The starting design is a 71-residue minibinder that lies against its target, a DUF4440 domain-containing protein from Actinomycetes. Its first helix makes most of the contacts, largely with target loops and strands, while its second reaches the target's C-terminal tail.

Target sequence: MTDDVAGRVIKAERDRTRCLLDVDRGTYDRLHAEEYRLCNPTGTVWTKAEYLDLLTTGRVVYRELELTGDVDAIVGTDVVVLRYRCFIELTVDGADIPRHEAWHTDVYTDAGGTWRCVWSQATGIMDLPTAAP

Starting binder: SKPEHDERHREAQAKLMEFDISGFRKKAKAAAGSDPKKAEEYLAEARHLRRNADYLEARWKLKVEEYKAQQ

Modelled complex:
Amino acid sequence: MTDDVAGRVIKAERDRTRCLLDVDRGTYDRLHAEEYRLCNPTGTVWTKAEYLDLLTTGRVVYRELELTGDVDAIVGTDVVVLRYRCFIELTVDGADIPRHEAWHTDVYTDAGGTWRCVWSQATGIMDLPTAAP
Amino acid sequence: SKPEHDERHREAQAKLMEFDISGFRKKAKAAAGSDPKKAEEYLAEARHLRRNADYLEARWKLKVEEYKAQQ
Repeated sequence: MTDDVAGRVIKAERDRTRCLLDVDRGTYDRLHAEEYRLCNPTGTVWTKAEYLDLLTTGRVVYRELELTGDVDAIVGTDVVVLRYRCFIELTVDGADIPRHEAWHTDVYTDAGGTWRCVWSQATGIMDLPTAAP
Repeated sequence: SKPEHDERHREAQAKLMEFDISGFRKKAKAAAGSDPKKAEEYLAEARHLRRNADYLEARWKLKVEEYKAQQ
């Protein structure tokens, strides 16, 4: 028997990614806990309501959120932490943000058998040459 | 390492910083009449992000020069 918890939460994360691309409000509300926060690469934090407003008004439009490898899941009693790499491309207020790669961390909690995302964080991956000290 | 890939990442980060700065400035403008203390808090956030953005740009220019010296 495969561990259904990890598989279910990984599926939820793929559905969550799709709802951000499609701006699917029903799926968005179902998969994000009320206390959800997005920690942006800039260090700013958006609430569930703020993020949804940006998506529905078109101030943030994703063109790509593509997972580029395996999703690593750390399974606890009522928490699952996902870690994976992805490509991100979007516009913000109509300005193009170039396609880039990031690590993504998503924390899910279980409330009565329903897994909802409580935290997302993206950290950009930069391959600068190593400089000697 | 690929300078074009790293430059695209830097551009993405810089543009996201500008979006966040603009967002705080818009929130400050919206609050200016009804909650001037909150408006000042939003402007302080925008100034903080501006300082961070300027710092990151300066660091990036130095890293590009180091990369070129290694080629």

All structures and effects of edits here are inferred from computer predictions, with nothing measured. Each step alters the template, the best design so far. Edited residues belong to the binder, and the partners they touch belong to the target.

## Step 1

Problem: Phe19 nestles among target Trp46, Arg59, Val60, Val92 and Asp93. What does p.Phe19Tyr do?

Solution: The modelled interaction gets weaker, and the binder cannot be placed reliably. Tyrosine adds only a hydroxyl, which may be costly to bury in this largely nonpolar pocket.

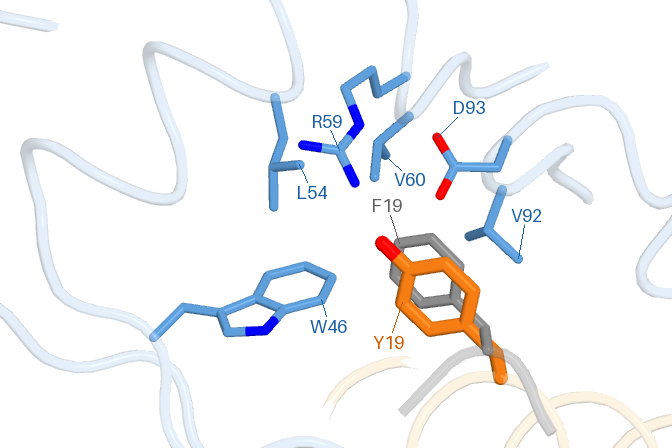
The p.Phe19Tyr site, with the old side chain gray, the new one orange, and target residues including Trp46, Val60 and Val92 blue. The close-ups each come from a single predicted structure, whose polar contacts are dashed; the text goes by what most predictions agree on, which may be fewer bonds.

## Step 2

Problem: Glu11 in helix 1 rests on target Pro98, and Leu49 in helix 2 on Thr44. How does p.Glu11Phe/p.Leu49Gln fare?

Solution: It comes out behind in the prediction, with an uncertain pose. Polar glutamine may cover the Thr44 methyl group less well than leucine, but either edit could be responsible.

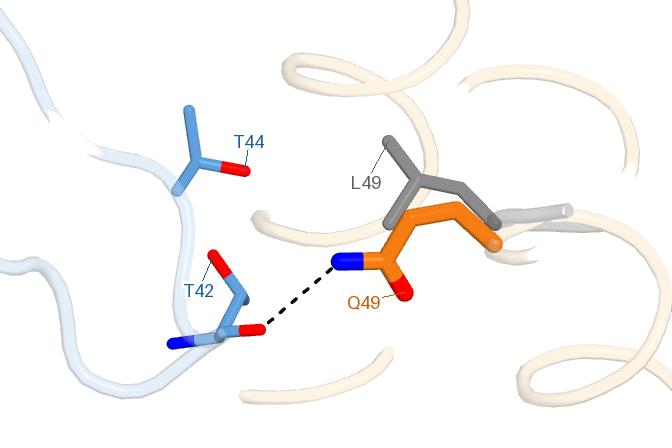
The p.Leu49Gln edit beside target Thr42 and Thr44.

## Step 3

Problem: Glu11 and Leu16 touch neighbouring target loop residues, Pro98 and Ile97 respectively. What follows from p.Glu11Asp/p.Leu16Met?

Solution: Predicted affinity decreases, and no dependable contacts emerge. Both edits keep their chemical class, so shape may matter: flexible methionine could fit Ile97 less snugly than branched leucine. This pair alone cannot establish that.

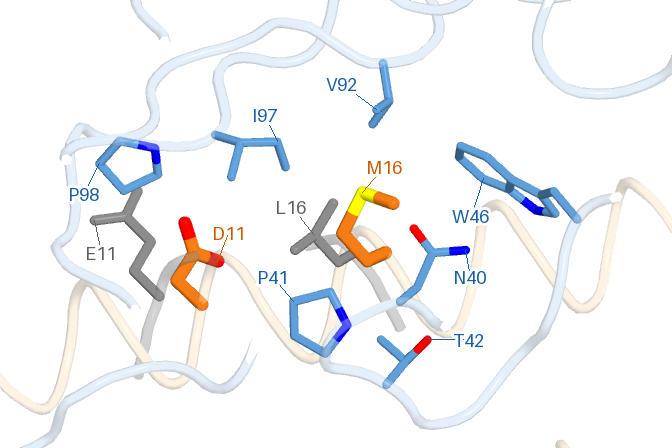
The p.Glu11Asp/p.Leu16Met edits near target Pro41, Ile97 and Pro98.

## Step 4

Problem: Ala12 sits against target Pro98 and His100, while Lys63 in helix 2 lies on Leu128. Does p.Ala12Leu/p.Lys63Leu help or hurt?

Solution: The result is a predicted loss, with the binder's placement unresolved. Leucine may be too bulky for the space alanine fills, although the effect of losing the lysine is not separated.

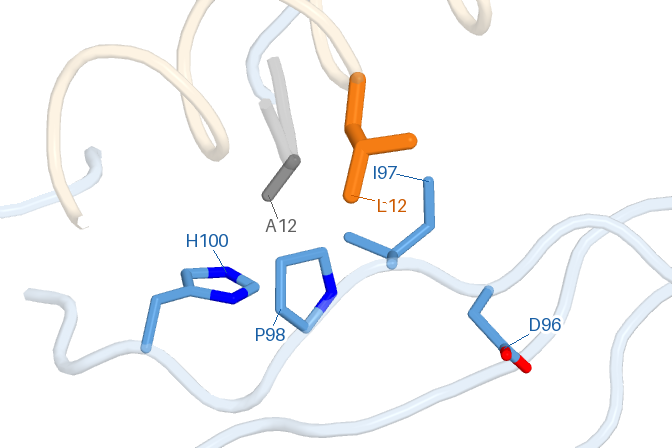
The p.Ala12Leu edit beside target Pro98 and His100.

## Step 5

Problem: Phe19 occupies the pocket by target Trp46, and Phe24 grazes Thr44. What is the effect of p.Phe19Trp/p.Phe24Ala?

Solution: The modelled interface deteriorates, leaving no trustworthy pose. Taken with step 1, this suggests that the pocket disfavors side chains larger than phenylalanine, though removing the ring at position 24 may contribute.

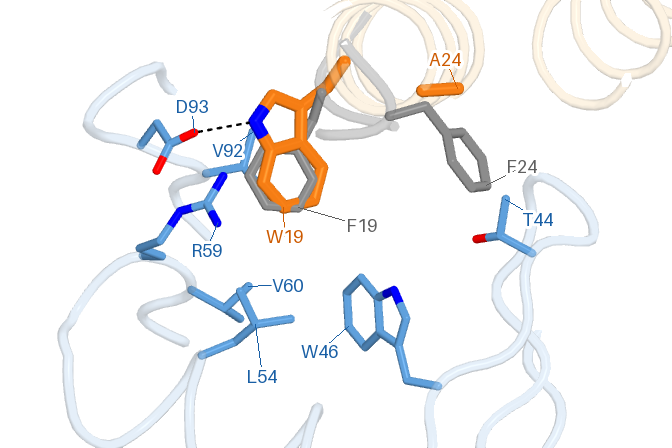
The p.Phe19Trp/p.Phe24Ala edits with target Thr44, Trp46 and Val92.

## Step 6

Problem: His5, early in helix 1, only brushes target Ile125. How does p.His5Tyr compare with the template?

Solution: Predicted affinity decreases, and the arrangement of the chains becomes uncertain. The larger ring may be awkward here, but histidine's marginal contact does not explain the result.

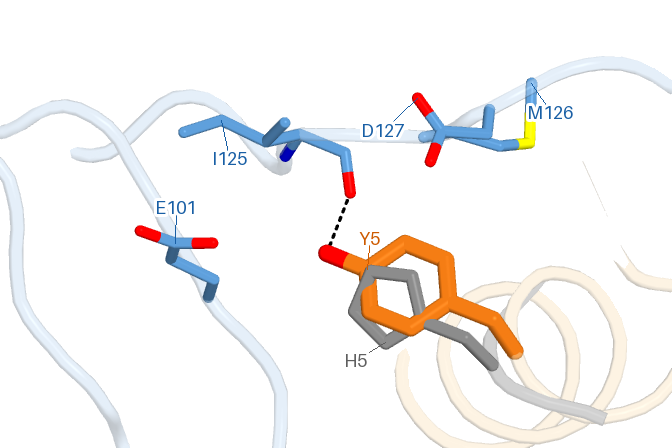
The p.His5Tyr edit near target Glu101 and Ile125.

## Step 7

Problem: Asp6 touches target Met126 and hydrogen-bonds to the backbone of Asp127 and Leu128; Leu49 meets Thr44. What happens with p.Asp6Leu/p.Leu49Phe?

Solution: The prediction is about level, so the template stays. Leu6 loses the hydrogen bonds and only skims Met126 and Leu128, while Phe49 covers Gly43 and Thr44. The effects may cancel, or both may be small.

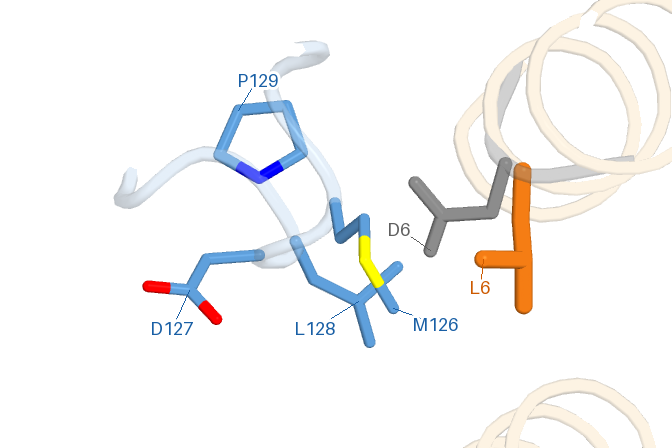
The p.Asp6Leu edit alongside target Met126, Asp127 and Leu128.

## Step 8

Problem: His9 lies against target His100, Gly124 and Met126, and Met17 against Thr42. What does p.His9Gln/p.Met17Tyr bring?

Solution: The modelled interface improves, and both edits enter the template. Gln9 touches His100 and hydrogen-bonds to the backbone of Glu101 and Ile125, while Tyr17 keeps the Thr42 contact. Binder Asp6 gives up its Met126 contact and its bond to Asp127. Glutamine's amide, both donor and acceptor, plausibly helps by bridging two target segments, but tyrosine may share the credit.

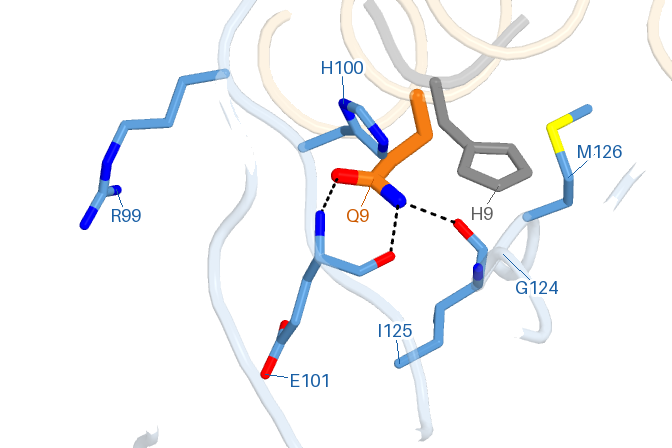
The p.His9Gln edit among target His100, Glu101 and Ile125.

## Step 9

Problem: Gln9 now bonds to the backbone of target Glu101 and Ile125, and Ala12 abuts Pro98 and His100. Where does p.Gln9Arg/p.Ala12Glu rank?

Solution: It comes out far behind in the prediction, without a reliable pose. Arginine's side chain cannot accept a hydrogen bond as glutamine's can, and glutamate brings bulk and charge to a close contact. Either could disrupt this patch.

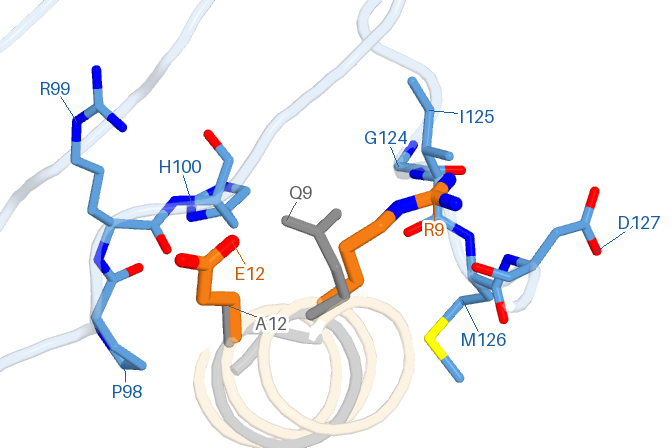
The p.Gln9Arg/p.Ala12Glu edits laid onto the template's pose, near target Pro98, His100 and Ile125.

## Step 10

Problem: Arg8 leans on target Pro98, while Lys15 touches Ile97 and hydrogen-bonds to the Asp96 backbone. What comes of p.Arg8Lys/p.Lys15Arg?

Solution: The modelled interaction gets weaker. Arg15 keeps both of lysine's contacts, but Lys8 hardly reaches Pro98. With charge unchanged, poorer coverage of the proline is a possible cause.

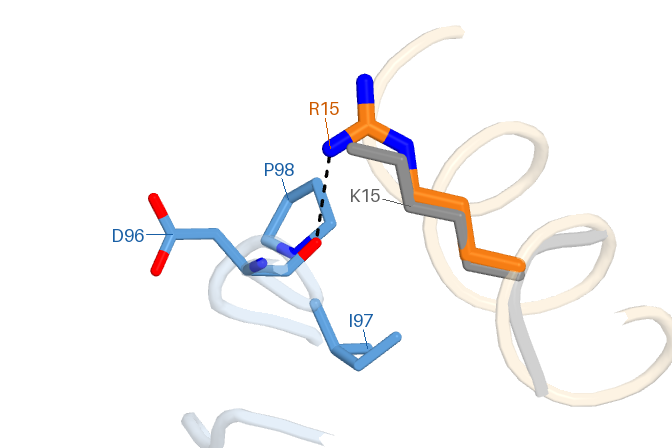
The p.Lys15Arg edit beside target Asp96 and Ile97.

## Step 11

Problem: Ala12 meets target Pro98 and His100, and Asp20 hydrogen-bonds to Thr42 and Thr44. How does the design respond to p.Ala12Glu/p.Asp20Glu?

Solution: There is a large predicted loss, and the new contacts cannot be trusted. An extra methylene at position 20 could push the carboxylate out of line with the threonines. However, Glu12 also featured in step 9 and might suffice to explain both results.

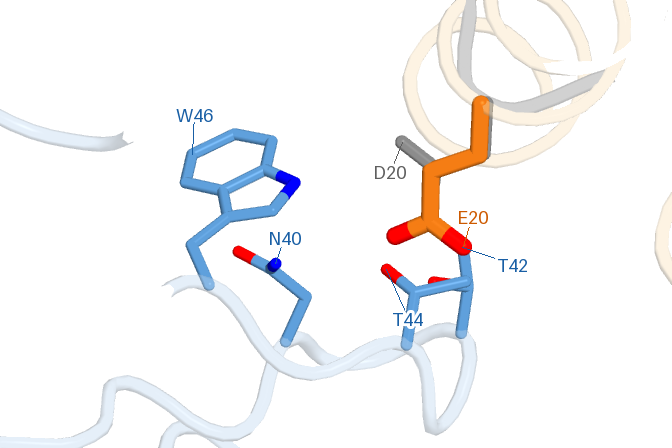
The p.Asp20Glu edit laid onto the template's pose, by target Thr42 and Thr44.

## Step 12

Problem: Glu11 contacts target Pro98, and Lys15 lies along Ile97 while bonding to the Asp96 backbone. What does p.Glu11Lys/p.Lys15Val do?

Solution: Predicted affinity decreases. Lys11 still meets Pro98, and Val15 touches Ala95 and Ile97 without the hydrogen bond. Several contacts elsewhere rearrange, with binder Trp60 leaving target Met126. The charge reversal or valine's branching, which suits helices poorly, could be responsible.

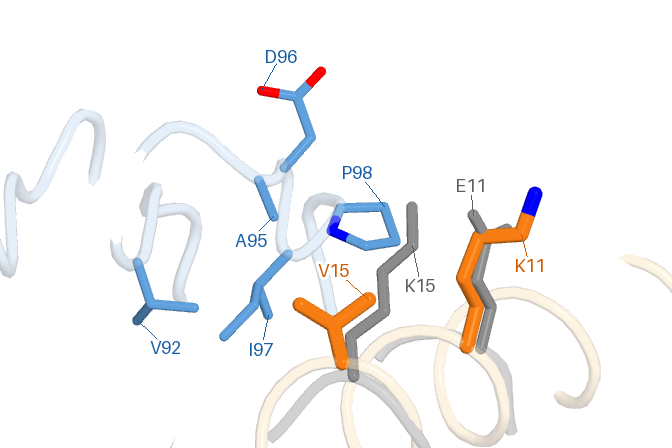
The p.Glu11Lys/p.Lys15Val edits with target Ala95, Ile97 and Pro98.

## Step 13

Problem: In this template, Asp6 rests on target Pro129 and Glu11 on Pro98. How does p.Asp6His/p.Glu11Lys fare?

Solution: The modelled interface deteriorates. Yet His6 bonds to the Asp127 backbone and touches Leu128 and Pro129, Lys11 retains Pro98, and binder Phe24 settles onto Thr44. These contacts do not explain the loss. Lys11, shared with step 12, is a suspect but is not tested alone.

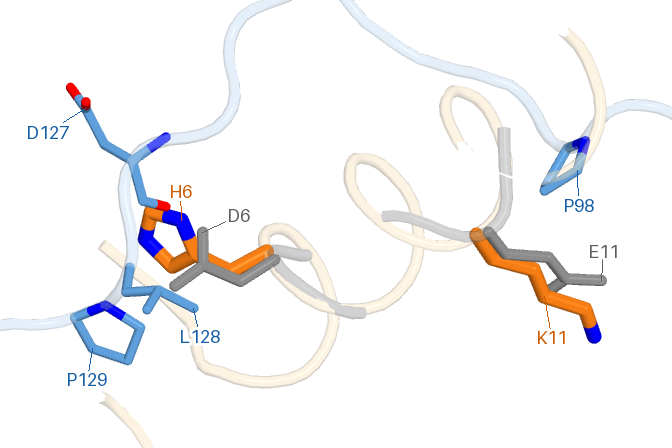
The p.Asp6His/p.Glu11Lys edits with target Pro98, Asp127 and Pro129.

## Step 14

Problem: Tyr17 covers target Thr42, and Lys27 forms a salt bridge with Glu50. What follows from p.Tyr17Ser/p.Lys27Tyr?

Solution: The modelled interaction gets much weaker, and the binder's position is unclear. Serine offers far less surface to Thr42, and neutral tyrosine cannot form the salt bridge, so both edits may carry a cost.

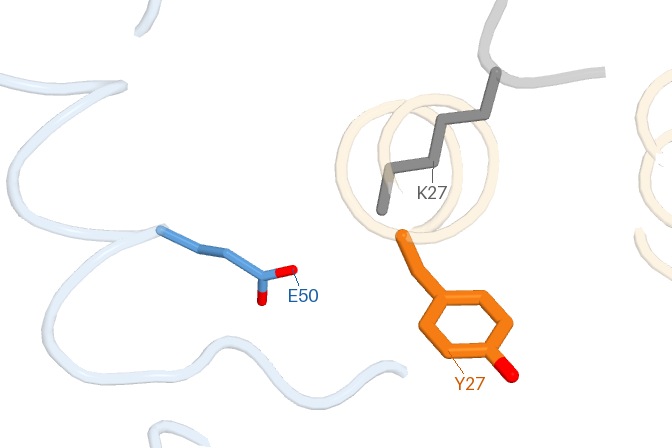
The p.Lys27Tyr edit laid onto the template's pose, next to target Glu50.

## Step 15

Problem: Arg8 and Glu11, a helical turn apart, both touch target Pro98. What is the effect of p.Arg8Phe/p.Glu11Tyr?

Solution: Predicted affinity decreases sharply, with no convincing placement. Aromatic rings often stack well on proline, but two rigid rings may crowd a loop edge that accommodates flexible, charged side chains.

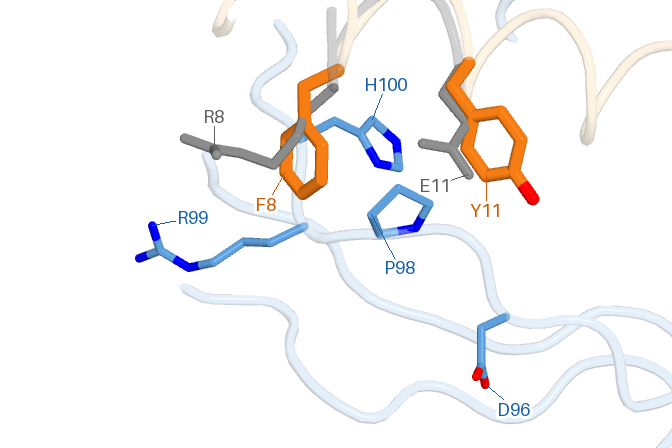
The p.Arg8Phe/p.Glu11Tyr edits near target Asp96, Pro98 and Arg99.

## Step 16

Problem: Leu16 fits against target Pro41 and Ile97, while Phe24 lightly touches Thr44. Does p.Leu16Asn/p.Phe24Gln help or hurt?

Solution: The variant comes out behind in the prediction. The binder shifts, Asn16 makes only glancing contacts with Pro41, Thr42, Ile97 and His100, and Gln24 finds no consistent partner. Polar amides probably replace the nonpolar packing poorly.

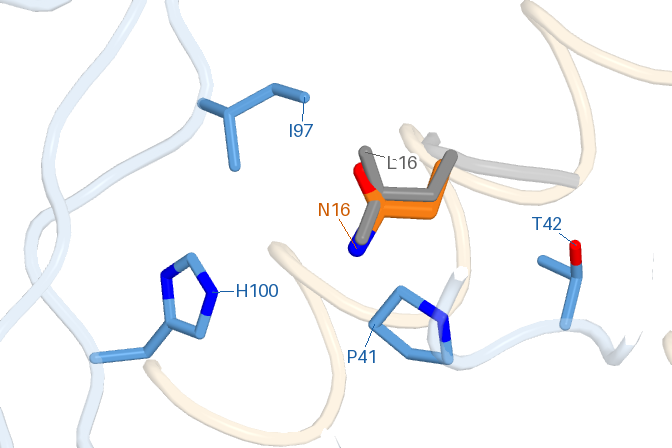
The p.Leu16Asn edit among target Pro41, Thr42, Ile97 and His100.

## Step 17

Problem: Tyr55 in helix 2 has no lasting contact with the target. What happens with p.Tyr55Asp?

Solution: This is a large predicted gain, and the edit joins the template. Asp55 itself only brushes target Ala131. Elsewhere, binder Lys2 gains a salt bridge with Asp127 and binder Gln13 a hydrogen bond to the Pro41 backbone, while binder Trp60 loses Met126. The benefit seems indirect, perhaps reflecting how the helices settle, since the local contact does not explain its size.

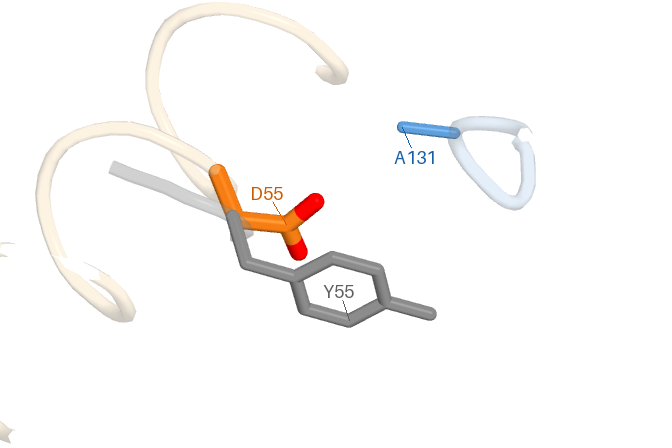
The p.Tyr55Asp edit near target Ala131.

## Step 18

Problem: Lys15 bonds to the target's Asp96 backbone and touches Ile97, whereas Gly23 has no regular partner. Where does p.Lys15Gly/p.Gly23Asp rank?

Solution: It comes out ahead in the prediction, and both edits are carried forward. Gly15 merely grazes Val92 and Ile97, but Asp23 forms a salt bridge with target Arg59. That charge pair, beside the pocket holding binder Phe19, may outweigh the lost hydrogen bond, although neither edit is isolated.

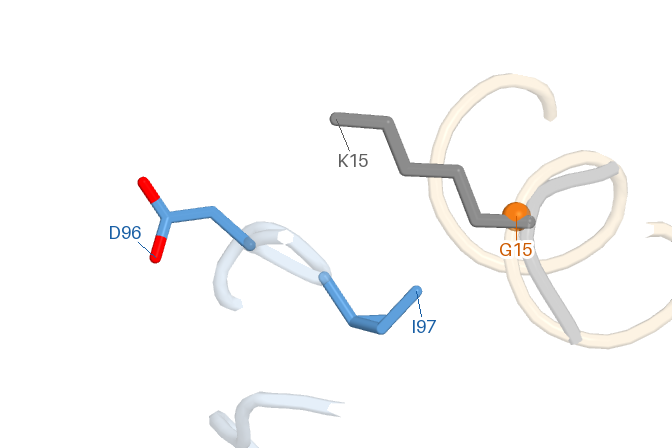
The p.Lys15Gly edit beside target Asp96 and Ile97.

## Step 19

Problem: Glu11 now only skims target Pro98. What does p.Glu11Asp do?

Solution: Predicted affinity is essentially unchanged, and the template keeps Glu11. Asp11 has the same charge and the same faint contact, so length seems unimportant here. This points toward Met16 as the liability in step 3, though the template differs.

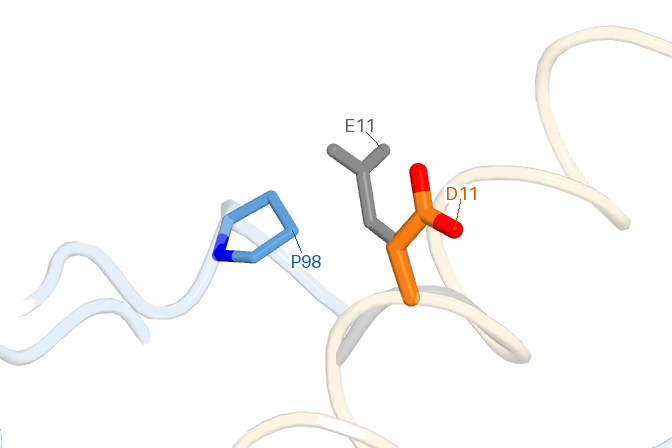
The p.Glu11Asp edit next to target Pro98.

## The resulting design

The best design comes from step 18 and is far ahead of the start in the prediction, with a confidently modelled interface. It carries p.His9Gln/p.Lys15Gly/p.Met17Tyr/p.Gly23Asp/p.Tyr55Asp.

Final binder: SKPEHDERQREAQAGLYEFDISDFRKKAKAAAGSDPKKAEEYLAEARHLRRNADDLEARWKLKVEEYKAQQ

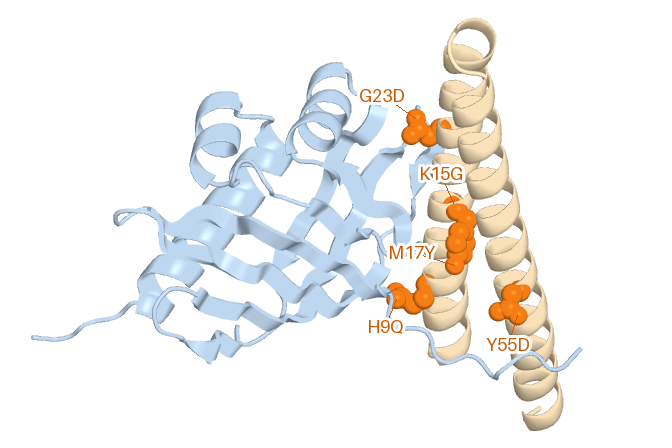
The whole final complex, with the target pale blue, the binder pale orange, and side chains that differ from the start as orange spheres.

## What the target wants

The predictions favor a first helix with closely fitted nonpolar side chains: Phe19 against target Trp46 and Val92, Leu16 against Pro41 and Ile97, and small Ala12 against Pro98 and His100. Binder Tyr17 adds cover over target Thr42.

Around these, they favor well-placed polar groups on the binder: Gln9 bonding to the target backbone at Glu101 and Ile125, Gln13 to that of Pro41, and Asp20 to Thr42 and Thr44. Binder Asp23 and Lys2 complement target Arg59 and Asp127. In helix 2, aspartate is preferred to tyrosine at position 55, while binder Arg59, Trp60, Leu62 and Lys63 hold the target's tail.

The predictions disfavor tyrosine at binder positions 5 and 19. Less certainly, because the edits come in pairs, they argue against bulk or charge at 12, arginine at 9, lysine at 11, aromatic rings at both 8 and 11, a polar residue at 16, a longer acid at 20, and shrinking 17 while removing the positive charge at 27.